# Minibinder interface with a Mesorhizobium GFA family protein

The binder covers a largely helical patch on a GFA family protein from Mesorhizobium, where methionine side chains lie among polar and charged residues. All structures and effects on binding described here are computed predictions, plausible at best, and none has been measured.

Target sequence: MAHDPIDTLGKATRHNMLVKAECSCGNVRYCRSADLMMVYGGGLDPLKLKFDCSRCKPQITITLLEVHPEHLPKRLMVHKPMKGPDGKIHWTTERFRG

Starting binder, 72 residues: SRSFEEIYRENRDLFARFFRRLRELNGGRLSADSFRLMADFLAAVLPDDGLSERDVERLAEIFYRRFRRELQ

Computed backbone of the complex, before any changes:
């Protein structure tokens, strides 16, 4: 009875999920659901996030991943959005430690 | 959309468990400056139908792992 799809950032955060964005050009970025939630809100569907690729006009594939250390690169970098004073979103990169 | 005060009032036990667990993880201290971040996180992540005690402790662990620098 309890098939609750992970269709909001709040739900993704409760399951400690990563958001993987993959451009058709092969560029891949990972984000913590919690980081996205704090900027975009808990009600937003993670599959509707907009990511830009600087190298091409990409088709972006978004995947939700559970955190399993054996299934993730050891030196994984994550991208974190931050809202600037002008209301624009700026991105930083940091090492994923779990 | 409900205000934080309404969410807090309706979930006092949940918030108490969250803060207690987070305080334990952070060496027995919680900074007053971090309260807004904690409240914003909980307001964004809480489901309409509540959470079990185990889920609340897991949320505190997720919050701590992500935001421990902000907790000082």

In the starting model, binder helix 2 lays F41, A44 and V45 across the surface around target T13, M37 and M38, while helix 3 reaches target R14, N16, R32 and D35. Each mutant is made from, and compared with, the best design so far, called the parent.

## Helix 3 and its neighbours

L37W+L59Y enlarges two binder leucines: L37 grazes target M38, and L59 rests against target R14. The mutant is predicted to associate far less readily than the parent and is dropped. It has no reliable placement on the target. Either aromatic ring may be too bulky for a space that suits leucine.

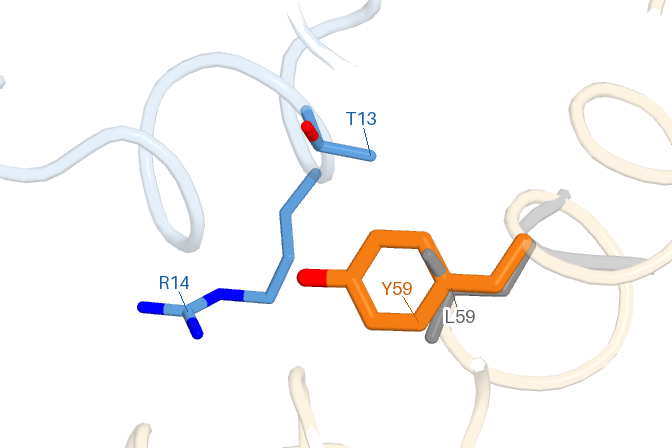
L59Y is overlaid on the parent's pose near target T13 and R14, with the old side chain gray, the new one orange and target residues blue. Throughout, dashed lines are the polar contacts of just the one model drawn; the text counts only contacts that most of the models share.

L51Y+R66W changes loop residue L51, which brushes target R14, and R66, which forms a salt bridge with target D35 close to the positive target residues R32 and K80. Predicted affinity is sharply down, and the parent stays. The model settles on no clear complex. Tryptophan removes the like-charge pairing but also the salt bridge, which may matter more.

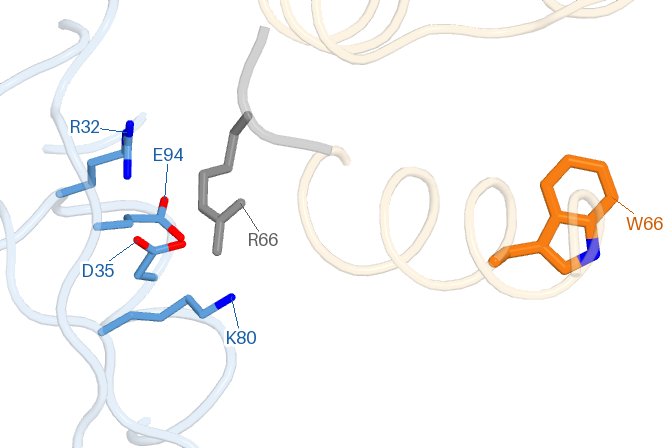
R66W is overlaid on the parent's pose among target R32, D35, K80 and E94.

L59Y+R66E replaces the leucine against target R14 and reverses the charge facing target D35. Affinity is estimated to be far lower than the parent's, so neither substitution is kept. The bound geometry is uncertain. Glutamate could complement target R32 and K80 but would probably repel D35, and the tyrosine may carry its own cost.

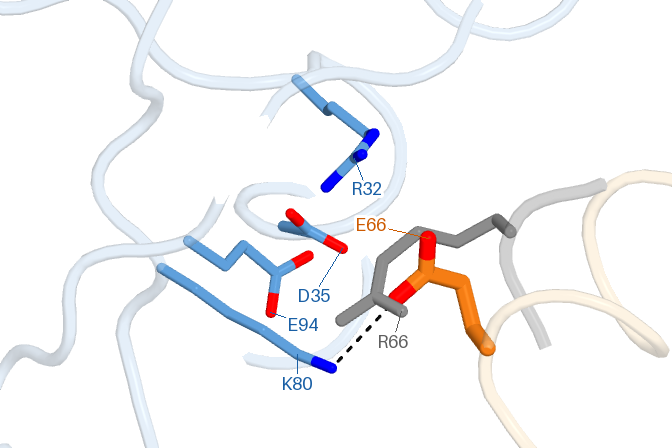
R66E is shown with target R32, D35, K80 and E94.

L51Q+I62Q puts glutamine in place of L51, at the edge of target R14, and I62, which lies against target N16. Set against the parent, this is a weaker binder in the prediction, and it is discarded. No dependable pose emerges. Nonpolar side chains may fit here better than flexible amides, even beside polar target residues.

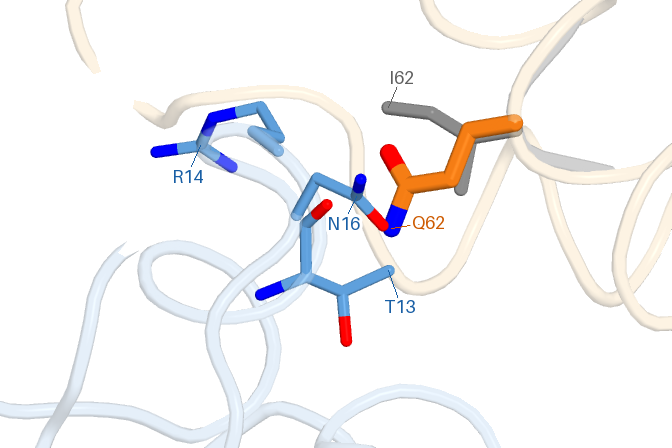
I62Q is overlaid on the parent's pose beside target T13, R14 and N16.

## Helix 2 and the methionine patch

D40E+R65D alters two peripheral residues: D40 just reaches target M38, and R65 skims target N16 and G98. If this pair is applied, binding is expected to stay about level, so the parent is retained. E40 still grazes M38, D65 makes no lasting contact, and binder R69 comes near the like-charged target R97. Both substituted positions seem to contribute little.

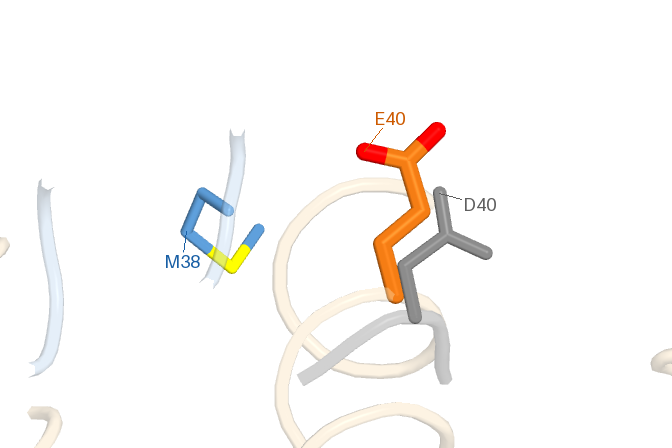
D40E is shown beside target M38.

F41W+L51V enlarges F41, which nestles against target T13, M37 and M38, and shortens L51 near target R14. The mutant is modelled as associating less readily than the parent and is set aside. Its position on the target is unresolved. The indole may be too large for the phenylalanine's site, though the loop change could also contribute.

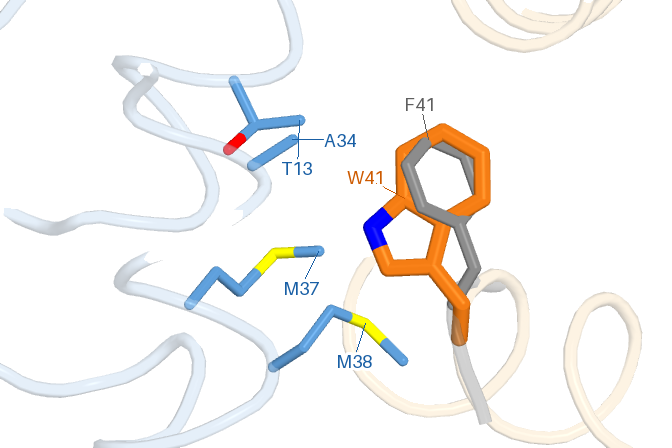
F41W is overlaid on the parent's pose against target T13, A34, M37 and M38.

P47A+F67V replaces P47, which leans on target R14, and F67, in marginal contact with target M38. Computed affinity falls steeply, and the parent stands. The model cannot place the mutant reliably. Since F67 hardly meets the target, losing its ring might act through the binder's own core, but the two effects cannot be separated.

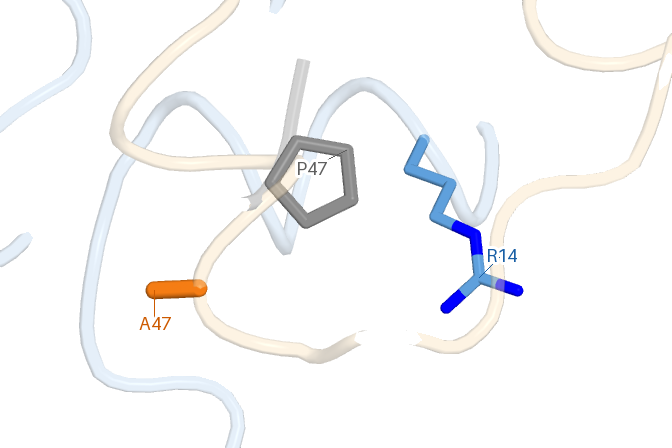
P47A is shown next to target R14.

D40E+F41I lengthens the acid near target M38 and removes the ring lying on target T13, M37 and M38. Estimated affinity is far below the parent's, and the mutant is dropped. No trustworthy complex results. D40E is tolerated alongside R65D, so suspicion falls on isoleucine, which may cover the methionines less well than a flat ring.

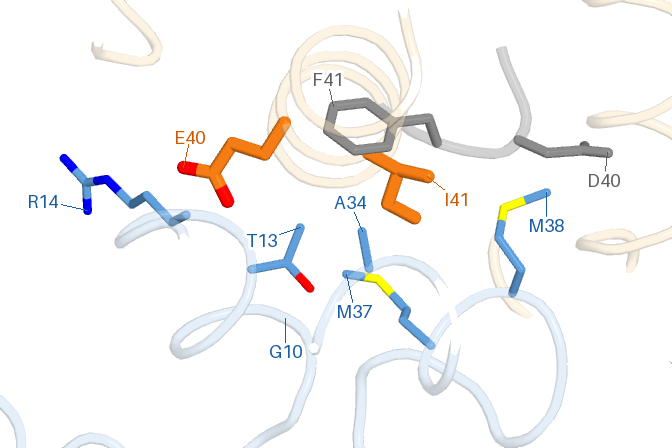
D40E+F41I is shown with target T13, M37, M38 and their neighbours.

A44T+P47D introduces polar side chains at A44, which sits on target M37, and P47, against target R14. Compared with the parent, the mutant is a much weaker predicted binder and is not kept. Its contacts cannot be read with confidence. Branched threonine may crowd M37, and any attraction between aspartate and R14 appears insufficient to rescue the pair.

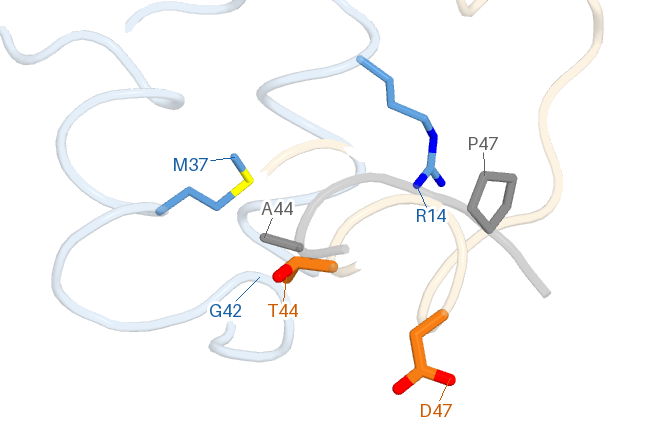
A44T+P47D is overlaid on the parent's pose near target R14, M37 and G42.

F41W+I62T changes the phenylalanine on the target methionines and the isoleucine on target N16. With both applied, binding is expected to drop a long way, so the parent remains. The binding mode is undefined. Tryptophan may again fit poorly, and the smaller threonine may leave N16 less well covered.

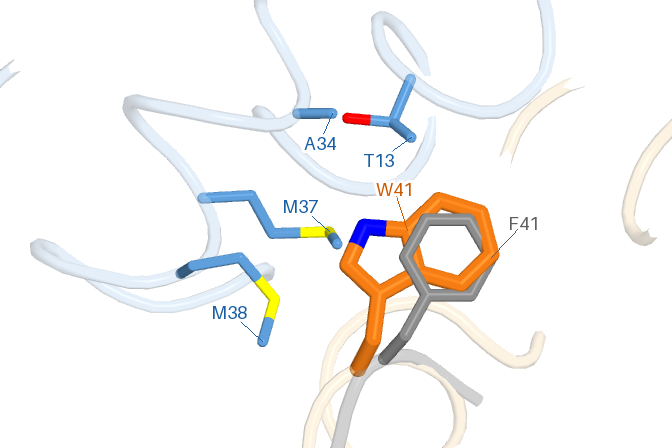
F41W is superimposed on the parent's pose with target T13, A34, M37 and M38.

## The end of helix 2 and the charged contacts of helix 3

P47E+D49G replaces the proline against target R14 and loop residue D49, which has no stable target contact. The mutant is predicted to associate far more readily than the parent and becomes the new parent. E47 hydrogen-bonds to the backbone of target G42 and G43. Binder D48 now meets target T8 and K11, and binder D55 forms a salt bridge with target R14. Binder V45 gives up its contacts with target G10 and T13 and its backbone hydrogen bond to R14.

Glycines leave backbone amides accessible, which plausibly suits a carboxylate on a long side chain. Removing proline and adding glycine may also let this binder segment settle differently, so the gain belongs to the pair.

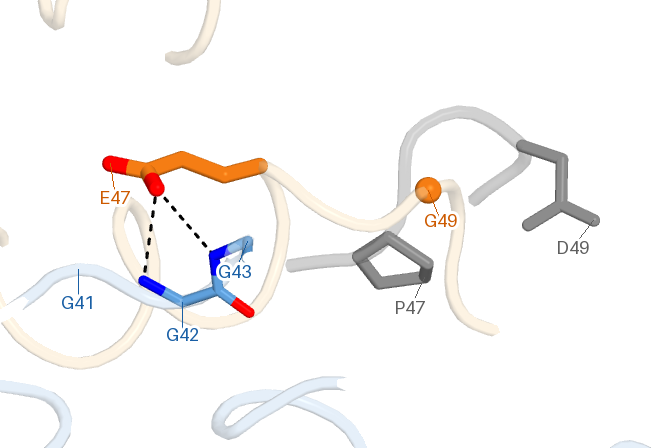
P47E+D49G is shown by target G41, G42 and G43, with the old binder laid onto the new pose.

V45I+R66M, made on this new parent, changes V45, against target R14 and M37, and R66, which now bridges to both target D35 and E94. Predicted affinity is heavily down, and the pair is discarded. The model finds no convincing arrangement. Methionine cannot replace the salt bridges, and isoleucine may overfill the valine's space.

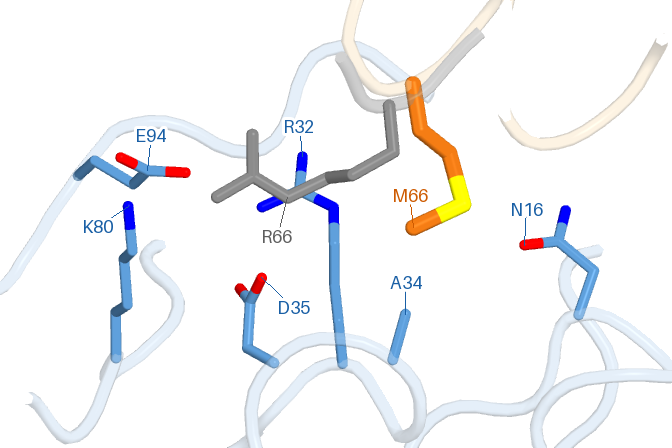
R66M is overlaid on the parent's pose near target R32, D35, K80 and E94.

F41W+R66Y alters the ring on target T13, M37 and M38 and the arginine paired with target D35 and E94. Affinity is estimated to be much lower than that of the parent, which stays. No firm pose is available to inspect. Crowding at the methionines and lost charge pairing are both plausible causes.

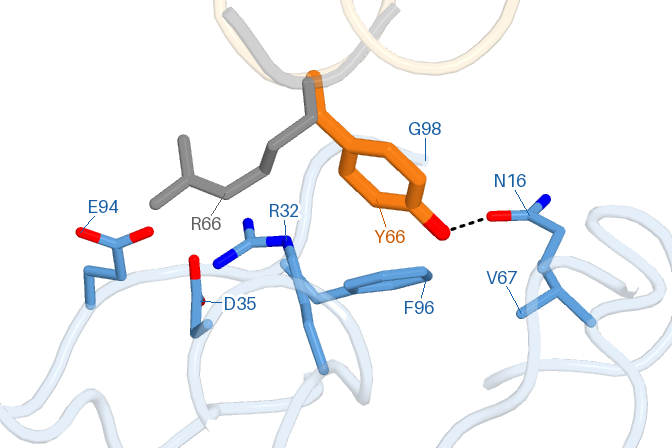
R66Y is shown with target residues including N16, R32, D35 and E94.

D48A+D55E changes D48, which hydrogen-bonds to target T8 and touches K11, and D55, the salt-bridge partner of target R14. Set against the parent, the mutant is a stronger predicted binder, and it is carried forward as the parent. A48 fits against target T8 and G10, E55 keeps the salt bridge, and binder E47 now also rests on target G42. Alanine may allow a closer approach, while glutamate may reach R14 more comfortably; neither is tested alone.

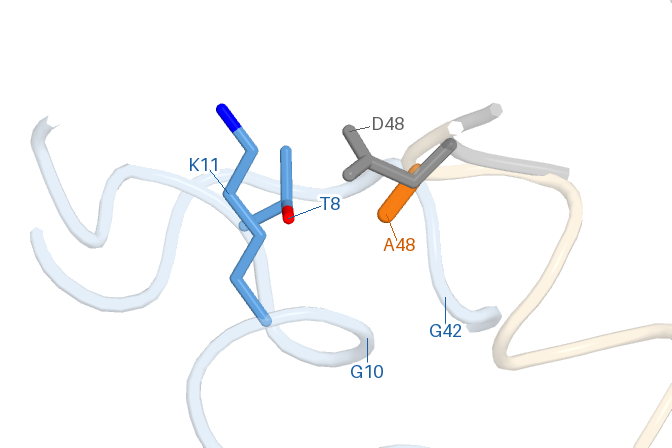
D48A is shown with target T8, G10, K11 and G42.

## The connecting loop and the face of helix 2

G50P+R58Q changes loop residue G50, in faint contact with target R14, and R58, which has no steady partner on the target. If these substitutions are made, predicted binding is essentially flat, and the parent is kept. Neither new residue holds a target contact. Binder R65 gains contact with target G98 while A48 loses target T8, small shifts that may offset each other.

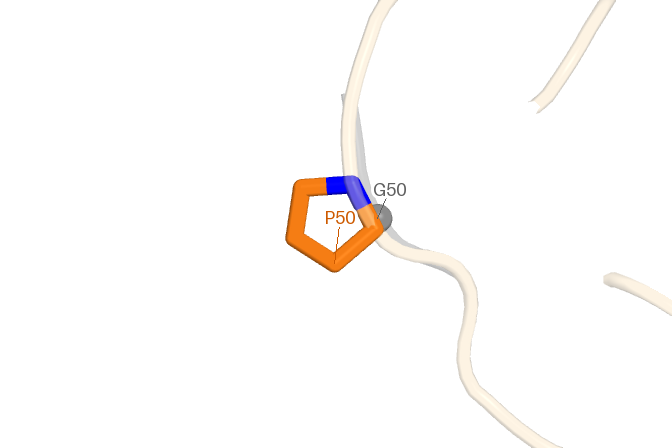
G50P is shown with no target residue close enough to draw.

D40Q+A44G neutralizes the acid at the fringe of target M38 and removes the methyl group on target M37. The mutant is expected to associate far less readily than the parent and is dropped. Q40 lies against M38, but G44 only skims target G10, M37 and G42. Binder G49 gains a backbone hydrogen bond to target R14, and binder F63 meets target T13. Meanwhile F41, E47 and A48 lose their packing against target T13, G42 and T8, respectively. Glycine may leave a gap and loosen the helix.

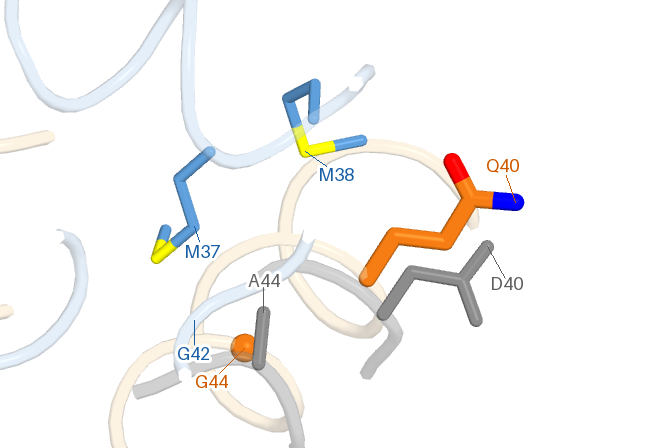
D40Q+A44G is shown with target M37, M38 and G42.

A44G+V45I shrinks the residue on target M37 and enlarges its neighbour, which in this parent touches target T13, R14 and M37. Modelled affinity is far down, so the parent stands. I45 keeps the valine's partners, while G44 again makes only glancing contact. Binder E47 and F67 gain packing against target G43 and A34, respectively, and A48 loses target T8. The decline in both A44G mutants suggests that the methyl matters, although neither isolates it.

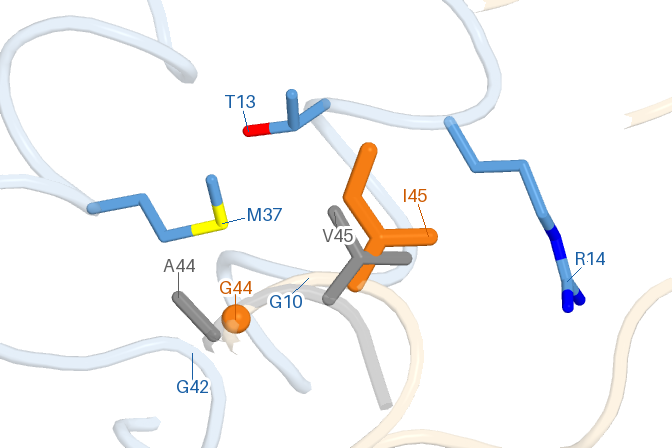
A44G+V45I is shown with target G10, T13, R14, M37 and G42.

A48H+R66Q replaces the alanine against target T8 and G10 and the arginine bridging target D35 and E94. Estimated affinity is far lower than the parent's, and the mutant is set aside. Its placement is unreliable. Glutamine is polar but lacks the charge for a salt bridge, and histidine may be too large for the alanine's site.

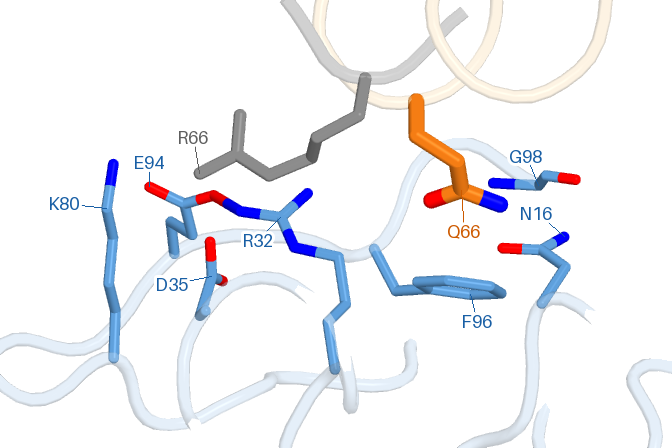
R66Q is shown with target residues including R32, D35, K80 and E94.

L37I+V45L exchanges aliphatic side chains at L37, which lightly touches target M38, and V45, on target T13, R14 and M37. Relative to the parent, the mutant is predicted to be a far weaker binder and is not kept. With no well-defined complex, contacts cannot explain the loss. Both positions stay nonpolar, so side-chain shape presumably matters.

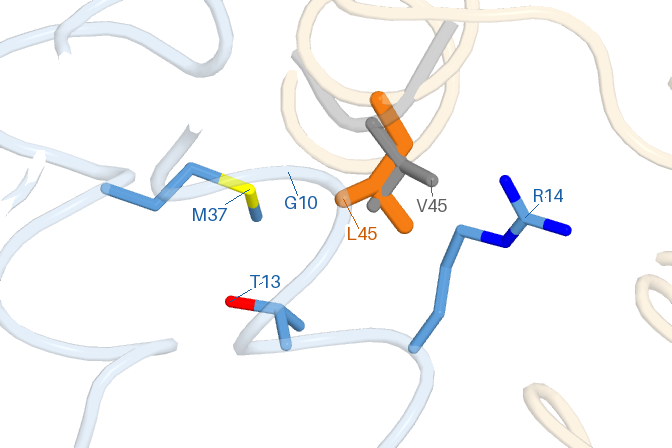
V45L is overlaid on the parent's pose near target G10, T13, R14 and M37.

## The whole interface

The best design carries P47E+D48A+D49G+D55E. It is predicted to bind far better than the starting binder, and its interface is modelled with confidence.

Final binder: SRSFEEIYRENRDLFARFFRRLRELNGGRLSADSFRLMADFLAAVLEAGGLSEREVERLAEIFYRRFRRELQ

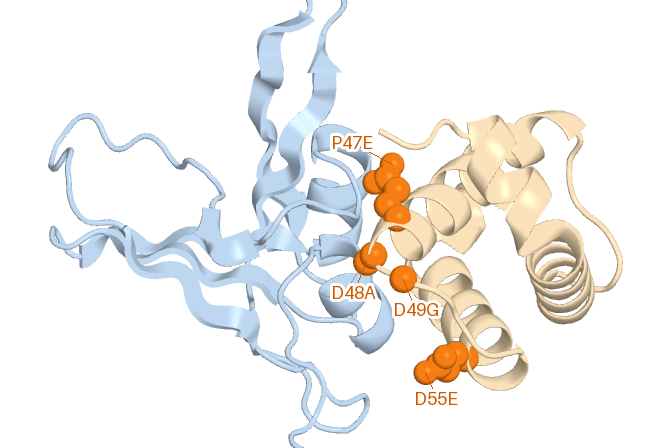
The final complex is shown with the target pale blue, the binder pale orange and the side chains that differ from the start as orange spheres.

The predictions favor a closely fitted nonpolar centre on binder helix 2: phenylalanine at 41 over target T13, M37 and M38, alanine at 44 on M37, and valine at 45 against T13, R14 and M37. At the helix end, they favor glutamate at 47 for the backbone of target G42 and G43, a small alanine at 48 against target T8 and G10, and glycine at 49. Binder L51 and L59 flank target R14 while E55 pairs with its charge, I62 covers target N16, and R66 supplies a positive charge for target D35 and E94.

Because every mutant carries two substitutions, preferences at single positions remain inferences. The predictions argue against tryptophan or isoleucine at binder position 41, glycine or threonine at 44, larger side chains at 45 and 59, polar ones at 62, and neutral or acidic replacements for R66.